# Reading an antibody's interface with a YhcG domain, mutant by mutant

The starting design was an antibody Fv modelled against a largely helical patch of a YhcG N-terminal domain-containing protein from Neisseriaceae.

Target sequence: MGKEMAMMPADYVQWLADIKNRVLTARQRAALAVNAELVSLYWHIGRDILQRQAAQGWGSKVIDRLGRDLREAFPEMKGFSTRNLKYMRAFAEAWTDFEIVQQVAAQLPWFHLCTLIDKMKDTQQTENKR

Starting design: VH: QVQLQESGPGLVKPSETLSLTCTVSGFISKDSFWHWVRQAPGKGLEWLGVINYDGFTNYNTPFTSRLTISVDTSKNQFSLKLSSVTAADTAVYYCARSENGAYLHWGQGTLVTVSS VL: EIVLTQSPDFQSVTPKEKVTITCRASQSAWEYLHWYQQKPDQSPKLLIKHISELHSGIPSRFSGSGSGTDFTLTINSLEAEDAATYYCQQTLIYPRTFGQGTKLEIK

Backbone model:
């Protein structure tokens, strides 16, 4: 009924708009909290890979094996491709202080961090050529 | 070698704003995180919040409506403002610098008493 | 929020004895657990970072161990100067939290 909608008080319309905005804001905060946990986990995975490759001589094949084992253990999770694990390693190589990582994780989605990592590698490669 | 020194009024009236400054001397990294921690007389340590040079802040939940932490990069100073104080805010206030989460450098602390 | 519970709250100890202080976290703190010493009327002082890493200048009689939710600070041969209050702290998540403290006194 269109007449029922037309008879609603004007303050109801404004109140409903406010409620919708509060719902959207709360959902965005929850999604950011989940992203922050995931980014922090990815950083720690990357740090562990770096440390073991440097200290224990783990080869390049370990990332492929880790990816398969993690996907087998957590089949509903989508983040454990070989490519994404290499991003986790690069992330931990680029930032070594967890407090900085916590700041970044609170502000940026993982996709954005991967883009930043790619941009940083291009800059380093350009500087090295000179 | 980094050194930290808290300064500000030692006596604040109830309902007013407590205002403190941490002055940092020595080398300052843009990547450093600076914390405020307080200790009520005879009590344990209570974390208040953090700031870095980018203006990132995080405040302990009970203080989010009353606490503001700010940085003045030209003076190498970090400030704390706590509004609407009560006797429960009487404490020694410390500033501290962290690195990978560990608080390596602490100021000597300043006692702030909230009393009429 | 991660709540840290220390044990004991207070201990009277004899010099040269081994002292053990525990810290239990309400959820895993991973390796982001640190220990501080605070003498009367002084600022806290970092002893051990990341569970077991002895901070520069700290005597080797101090050590840390543990994992996940259960952590231990050990003083292997207590000196008189070790009379202080000891705090654990977690920095895995915000807000940062401290244990309630353990006061050591010399008999």

Every structure here was modelled, and every binding outcome is a prediction drawn from those models, not a measurement. H: and L: mark the antibody's heavy and light chains, each numbered sequentially; unprefixed residues belong to the target.

The target's Glu99 made hydrogen bonds with H:His35, H:Ser98 and the CDR-H3 backbone, and a salt bridge with L:Arg96. Nearby, CDR-H1 covered Ile100, CDR-H2 met Gln103, and CDR-L3 lay against Phe98 and Gln102. CDR-L1 reached His44 and Arg47 on another helix. Each mutant was built from, and compared with, the incumbent: the best design up to that point.

## 1. L:Leu92

Phenylalanine in place of L:Leu92 was predicted to be beneficial, and this mutant became the incumbent. Either residue at this CDR-L3 position rested against Phe98 and hydrogen-bonded through its backbone to Gln102. An aromatic ring may offer Phe98 a broader packing surface.

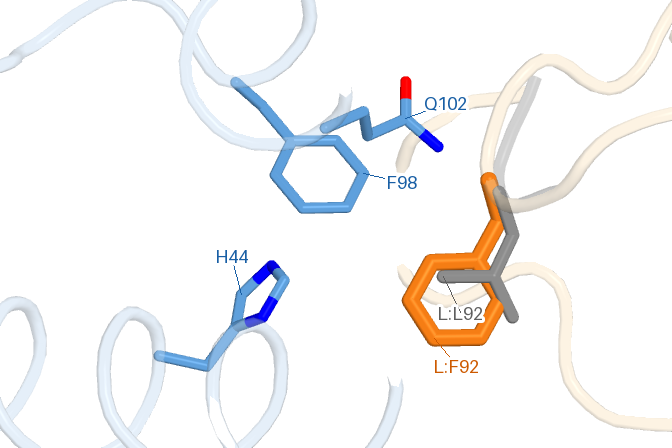
Phenylalanine (orange) in place of L:Leu92 (gray), with target residues His44, Phe98 and Gln102 in blue. Dashes in these pictures mark polar contacts in a single prediction; the text goes by what most predictions agree on, which may be fewer bonds.

## 2. H:Asn52

With leucine in place of H:Asn52, computed binding went down sharply. The CDR-H2 asparagine had hydrogen-bonded to Gln103, whereas leucine only leaned against it. A nonpolar side chain of similar size probably left the target's amide short of a partner.

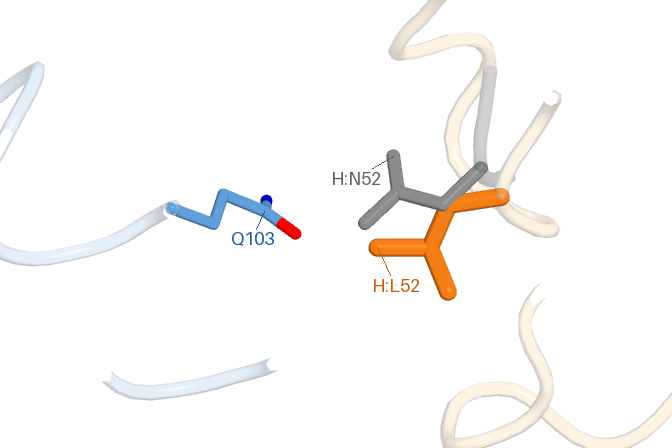
Leucine in place of H:Asn52, beside Gln103.

## 3. H:Gly101 and L:Phe92

Histidine in place of H:Gly101, together with valine in place of L:Phe92, weakened the modelled interaction. Histidine added packing against Phe98 and Glu99 and a hydrogen bond to the Glu99 backbone, but valine no longer reached Phe98. Among other shifts, H:Asn100 lost its bond to the Phe98 backbone and L:Tyr94 left Gln102. Either mutation could have been responsible.

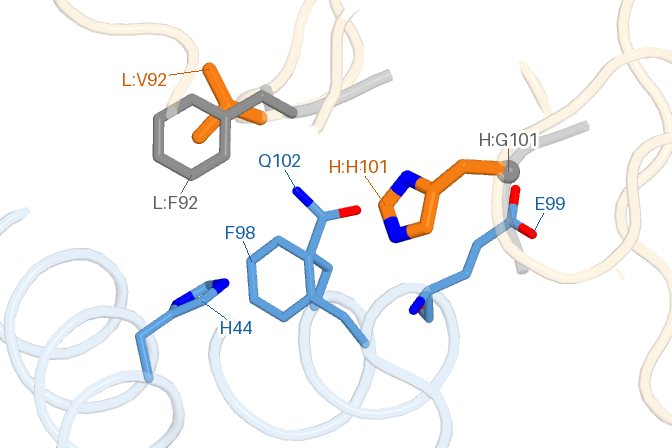
Histidine in place of H:Gly101 and valine in place of L:Phe92, with His44, Phe98, Glu99 and Gln102.

## 4. H:Asn52

Glutamine in place of H:Asn52 was predicted to be harmful. The hydrogen bond to Gln103 survived, so the contacts alone did not explain the decline. Keeping an amide cost less than introducing leucine had, but the extra methylene may have made the geometry less favorable.

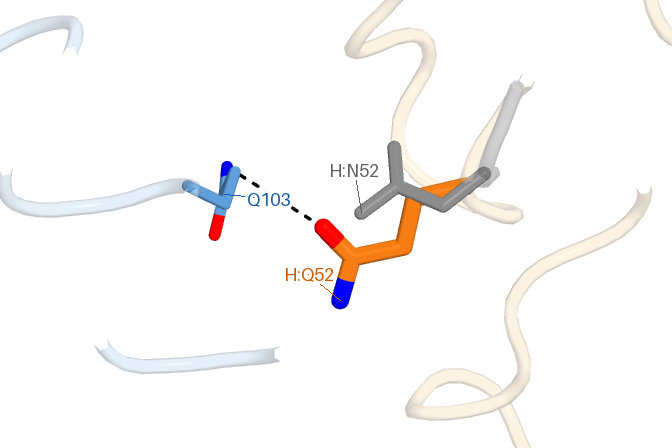
Glutamine in place of H:Asn52, next to Gln103.

## 5. H:Ser98

Glycine in place of H:Ser98 lowered computed binding. The serine hydroxyl in CDR-H3 had hydrogen-bonded to Glu99, which glycine scarcely reached, and the backbone bond from H:Asn100 to Glu99 also disappeared. An enclosed carboxylate generally needs donors to replace the water it sheds, which could explain the cost.

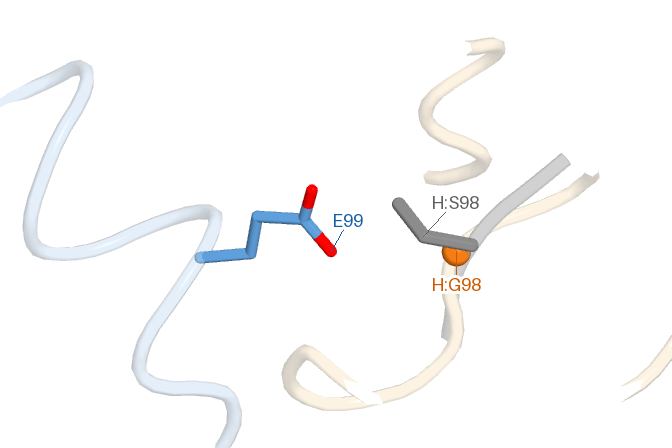
Glycine in place of H:Ser98, with Glu99.

## 6. H:Trp34 and L:Trp30

With phenylalanine in place of H:Trp34 and leucine in place of L:Trp30, the modelled interaction got stronger, and both mutations were carried forward. The CDR-H1 position had no consistent contact with the target before or after. In CDR-L1, leucine lay against His44 as tryptophan had. These contacts did not account for the gain, and neither mutation was tested alone.

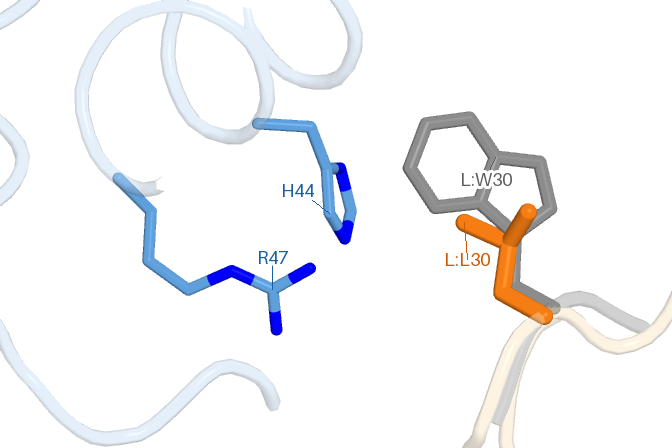
Leucine in place of L:Trp30, near His44 and Arg47.

## 7. H:Phe33

Isoleucine in place of H:Phe33 was predicted to be roughly neutral, so the incumbent stayed. The CDR-H1 ring had covered Glu99 and Ile100; isoleucine touched Glu99 and Gln103. Meanwhile, H:Phe56 gained packing against Ala106 and Gln107, and H:Asp54 lost a hydrogen bond to Gln103. The gains and losses may have cancelled.

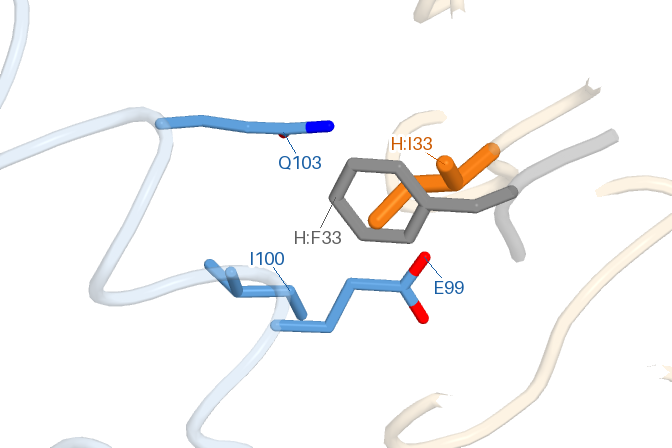
Isoleucine in place of H:Phe33, with Glu99, Ile100 and Gln103.

## 8. H:Gly101

Threonine in place of H:Gly101 raised computed binding and gave a new incumbent. It preserved the backbone hydrogen bond to Glu99 while adding side-chain packing against Phe98 and Glu99. The L:Thr91 backbone also gained a bond to Gln102. A compact side chain plausibly filled space that glycine had left empty.

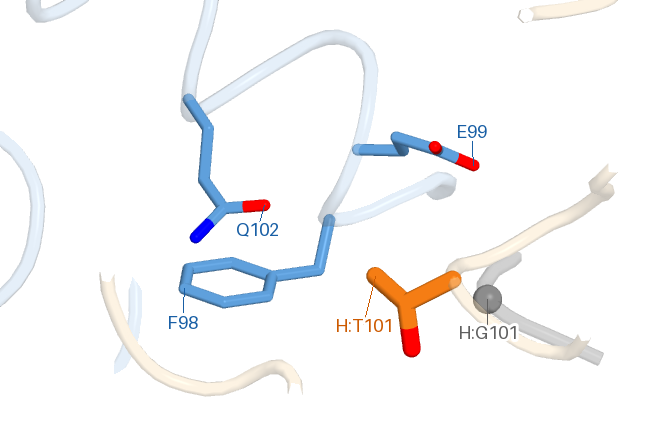
Threonine in place of H:Gly101, with Phe98, Glu99 and Gln102.

## 9. H:Asn100 and L:Arg96

Lysine in place of H:Asn100, paired with tyrosine in place of L:Arg96, was predicted to be deleterious. Lysine exchanged asparagine's contacts with Asp97 and Phe98 for a backbone bond to Glu99. Tyrosine still hydrogen-bonded to Gln102 but could not replace arginine's salt bridge to Glu99, which also lost its bond to H:His35. Poorer pairing of that carboxylate was a plausible cause, though the mutations were not separated.

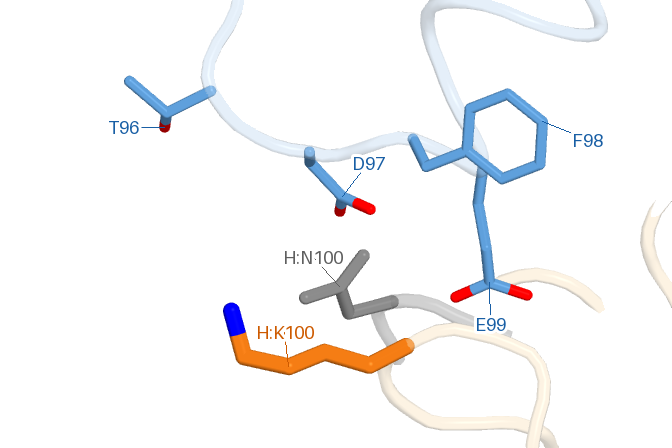
Lysine in place of H:Asn100, alongside Thr96, Asp97, Phe98 and Glu99.

## 10. L:Tyr32 and L:Phe92

Histidine in place of L:Tyr32 and proline in place of L:Phe92 made the modelled interaction far weaker. The antibody could not be placed reliably, leaving its new contacts unknown. Tyrosine had hydrogen-bonded to His44 and Arg47, and both original rings had touched Phe98. Histidine's shorter reach or proline's constraint on the backbone might have disrupted this arrangement.

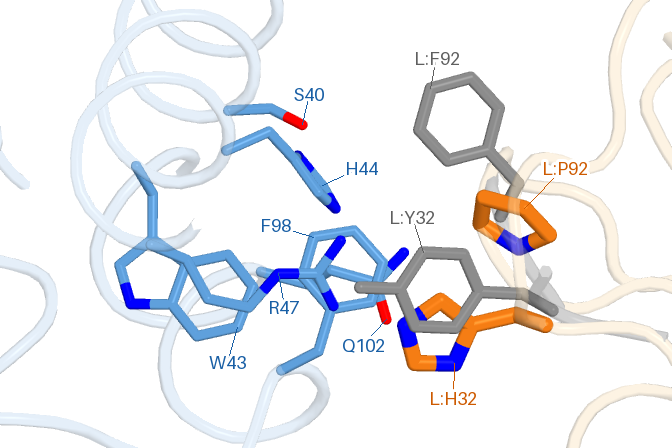
Histidine in place of L:Tyr32 and proline in place of L:Phe92, laid onto the incumbent's pose near His44, Arg47, Phe98 and Gln102.

## 11. L:Phe92 and L:Tyr94

With leucine in place of L:Phe92 and proline in place of L:Tyr94, computed binding fell steeply. The antibody shifted: leucine met Trp95 and Leu116 instead of Phe98 and Gln102, while proline sat against Trp95, Asp97 and Ile100 instead of Gln102. CDR-H2 lost its hydrogen bonding to Gln103. Because leucine had been compatible with the starting pose, proline was the likelier cause, although it was never tested alone.

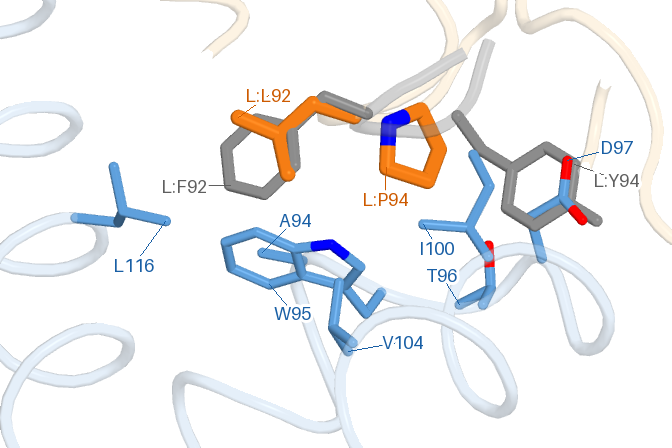
Leucine in place of L:Phe92 and proline in place of L:Tyr94, with the incumbent laid onto the new pose near Trp95, Asp97, Ile100 and Leu116.

## 12. L:Tyr32

Leucine in place of L:Tyr32 was predicted to be severely harmful, and no dependable pose emerged. Tyrosine had combined packing against His44 and Phe98 with hydrogen bonds to His44 and Arg47. Lacking both ring and hydroxyl, leucine presumably could not bridge these two parts of the target.

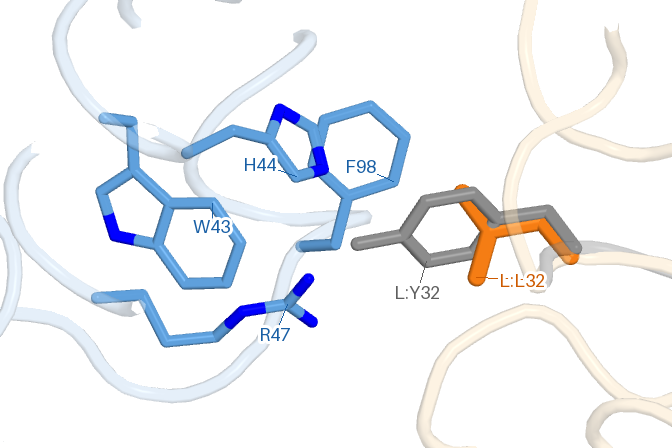
Leucine in place of L:Tyr32, superimposed on the incumbent's pose with Trp43, His44, Arg47 and Phe98.

## 13. H:Phe56

Histidine in place of H:Phe56 sent computed binding down. The CDR-H2 phenylalanine had rested on Gln103, whereas histidine touched and hydrogen-bonded to Gln107. Bonds from H:Asp54 to Gln103 and from the L:Thr91 backbone to Gln102 were lost. The new polar contact apparently did not repay those losses.

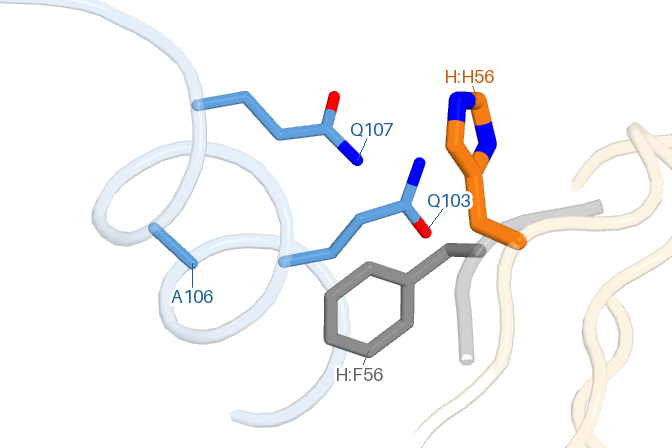
Histidine in place of H:Phe56, with Gln103, Ala106 and Gln107.

## 14. H:Phe33

Isoleucine in place of H:Phe33, now in a design carrying H:Thr101, weakened the modelled interaction. As in mutant 7, its contact with Ile100 and the H:Asp54 bond to Gln103 vanished while H:Phe56 gained packing. This time, however, phenylalanine already reached Gln103, so isoleucine may have had less to add. The same mutation thus fared differently on a different background.

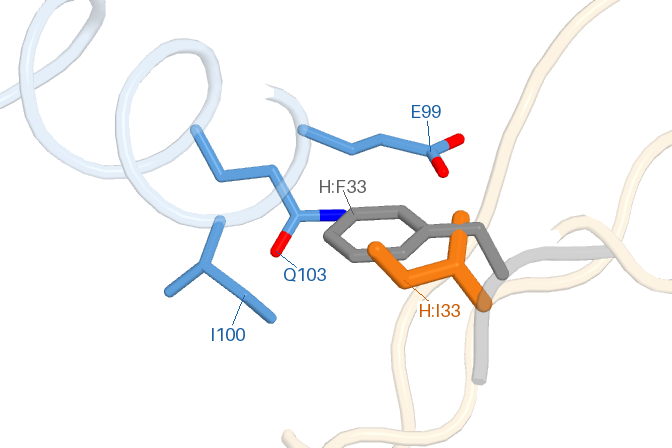
Isoleucine in place of H:Phe33, beside Glu99, Ile100 and Gln103.

## 15. H:Thr101

Tryptophan in place of H:Thr101 was predicted to be strongly deleterious. The modelled complex was too uncertain to show new contacts. Threonine had fitted against Phe98 and Glu99 with its backbone bonded to Glu99, and the bulky indole probably exceeded the room available.

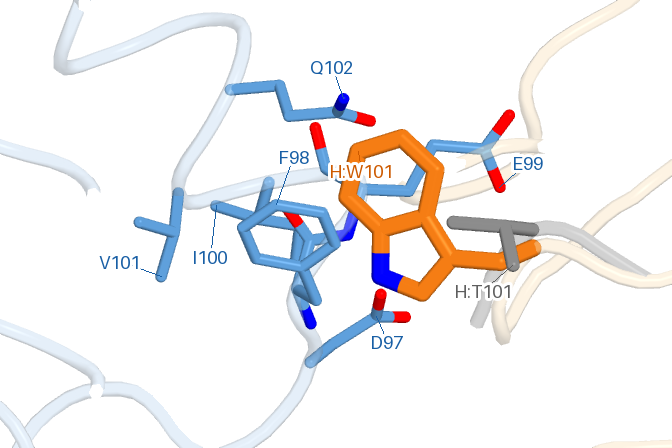
Tryptophan in place of H:Thr101, laid onto the incumbent's pose with the target segment from Asp97 to Gln102.

## The final design and what the target favors

The best design was mutant 8, carrying H:Phe34, H:Thr101, L:Leu30 and L:Phe92. Its predicted binding was far stronger than the starting design's, and its interface was modelled with confidence.

Final design: VH: QVQLQESGPGLVKPSETLSLTCTVSGFISKDSFFHWVRQAPGKGLEWLGVINYDGFTNYNTPFTSRLTISVDTSKNQFSLKLSSVTAADTAVYYCARSENTAYLHWGQGTLVTVSS VL: EIVLTQSPDFQSVTPKEKVTITCRASQSALEYLHWYQQKPDQSPKLLIKHISELHSGIPSRFSGSGSGTDFTLTINSLEAEDAATYYCQQTFIYPRTFGQGTKLEIK

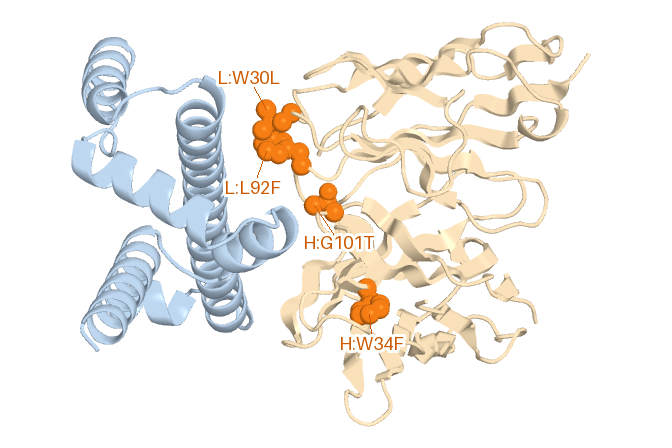
The final complex, with the target in pale blue, the antibody in pale orange and side chains that differ from the start as orange spheres.

The predictions favored a binder that surrounded Glu99 with polar partners: a hydroxyl at H:Ser98, a hydrogen bond from H:His35 and probably the positive charge of L:Arg96. Around Phe98, they preferred aromatic packing from L:Phe92, a compact side chain at H:Thr101, and L:Tyr32, which also bonded to His44 and Arg47. Gln103 was best served by the short amide of H:Asn52 and the rings of H:Phe56 and H:Phe33, the latter also covering Ile100.

They disfavored removing hydrogen-bond partners from Glu99 or Gln103, lengthening H:Asn52, making L:Tyr32 aliphatic, or putting a very large side chain in place of H:Thr101. Proline in CDR-L3 also looked worth avoiding, although that evidence came only from paired mutations.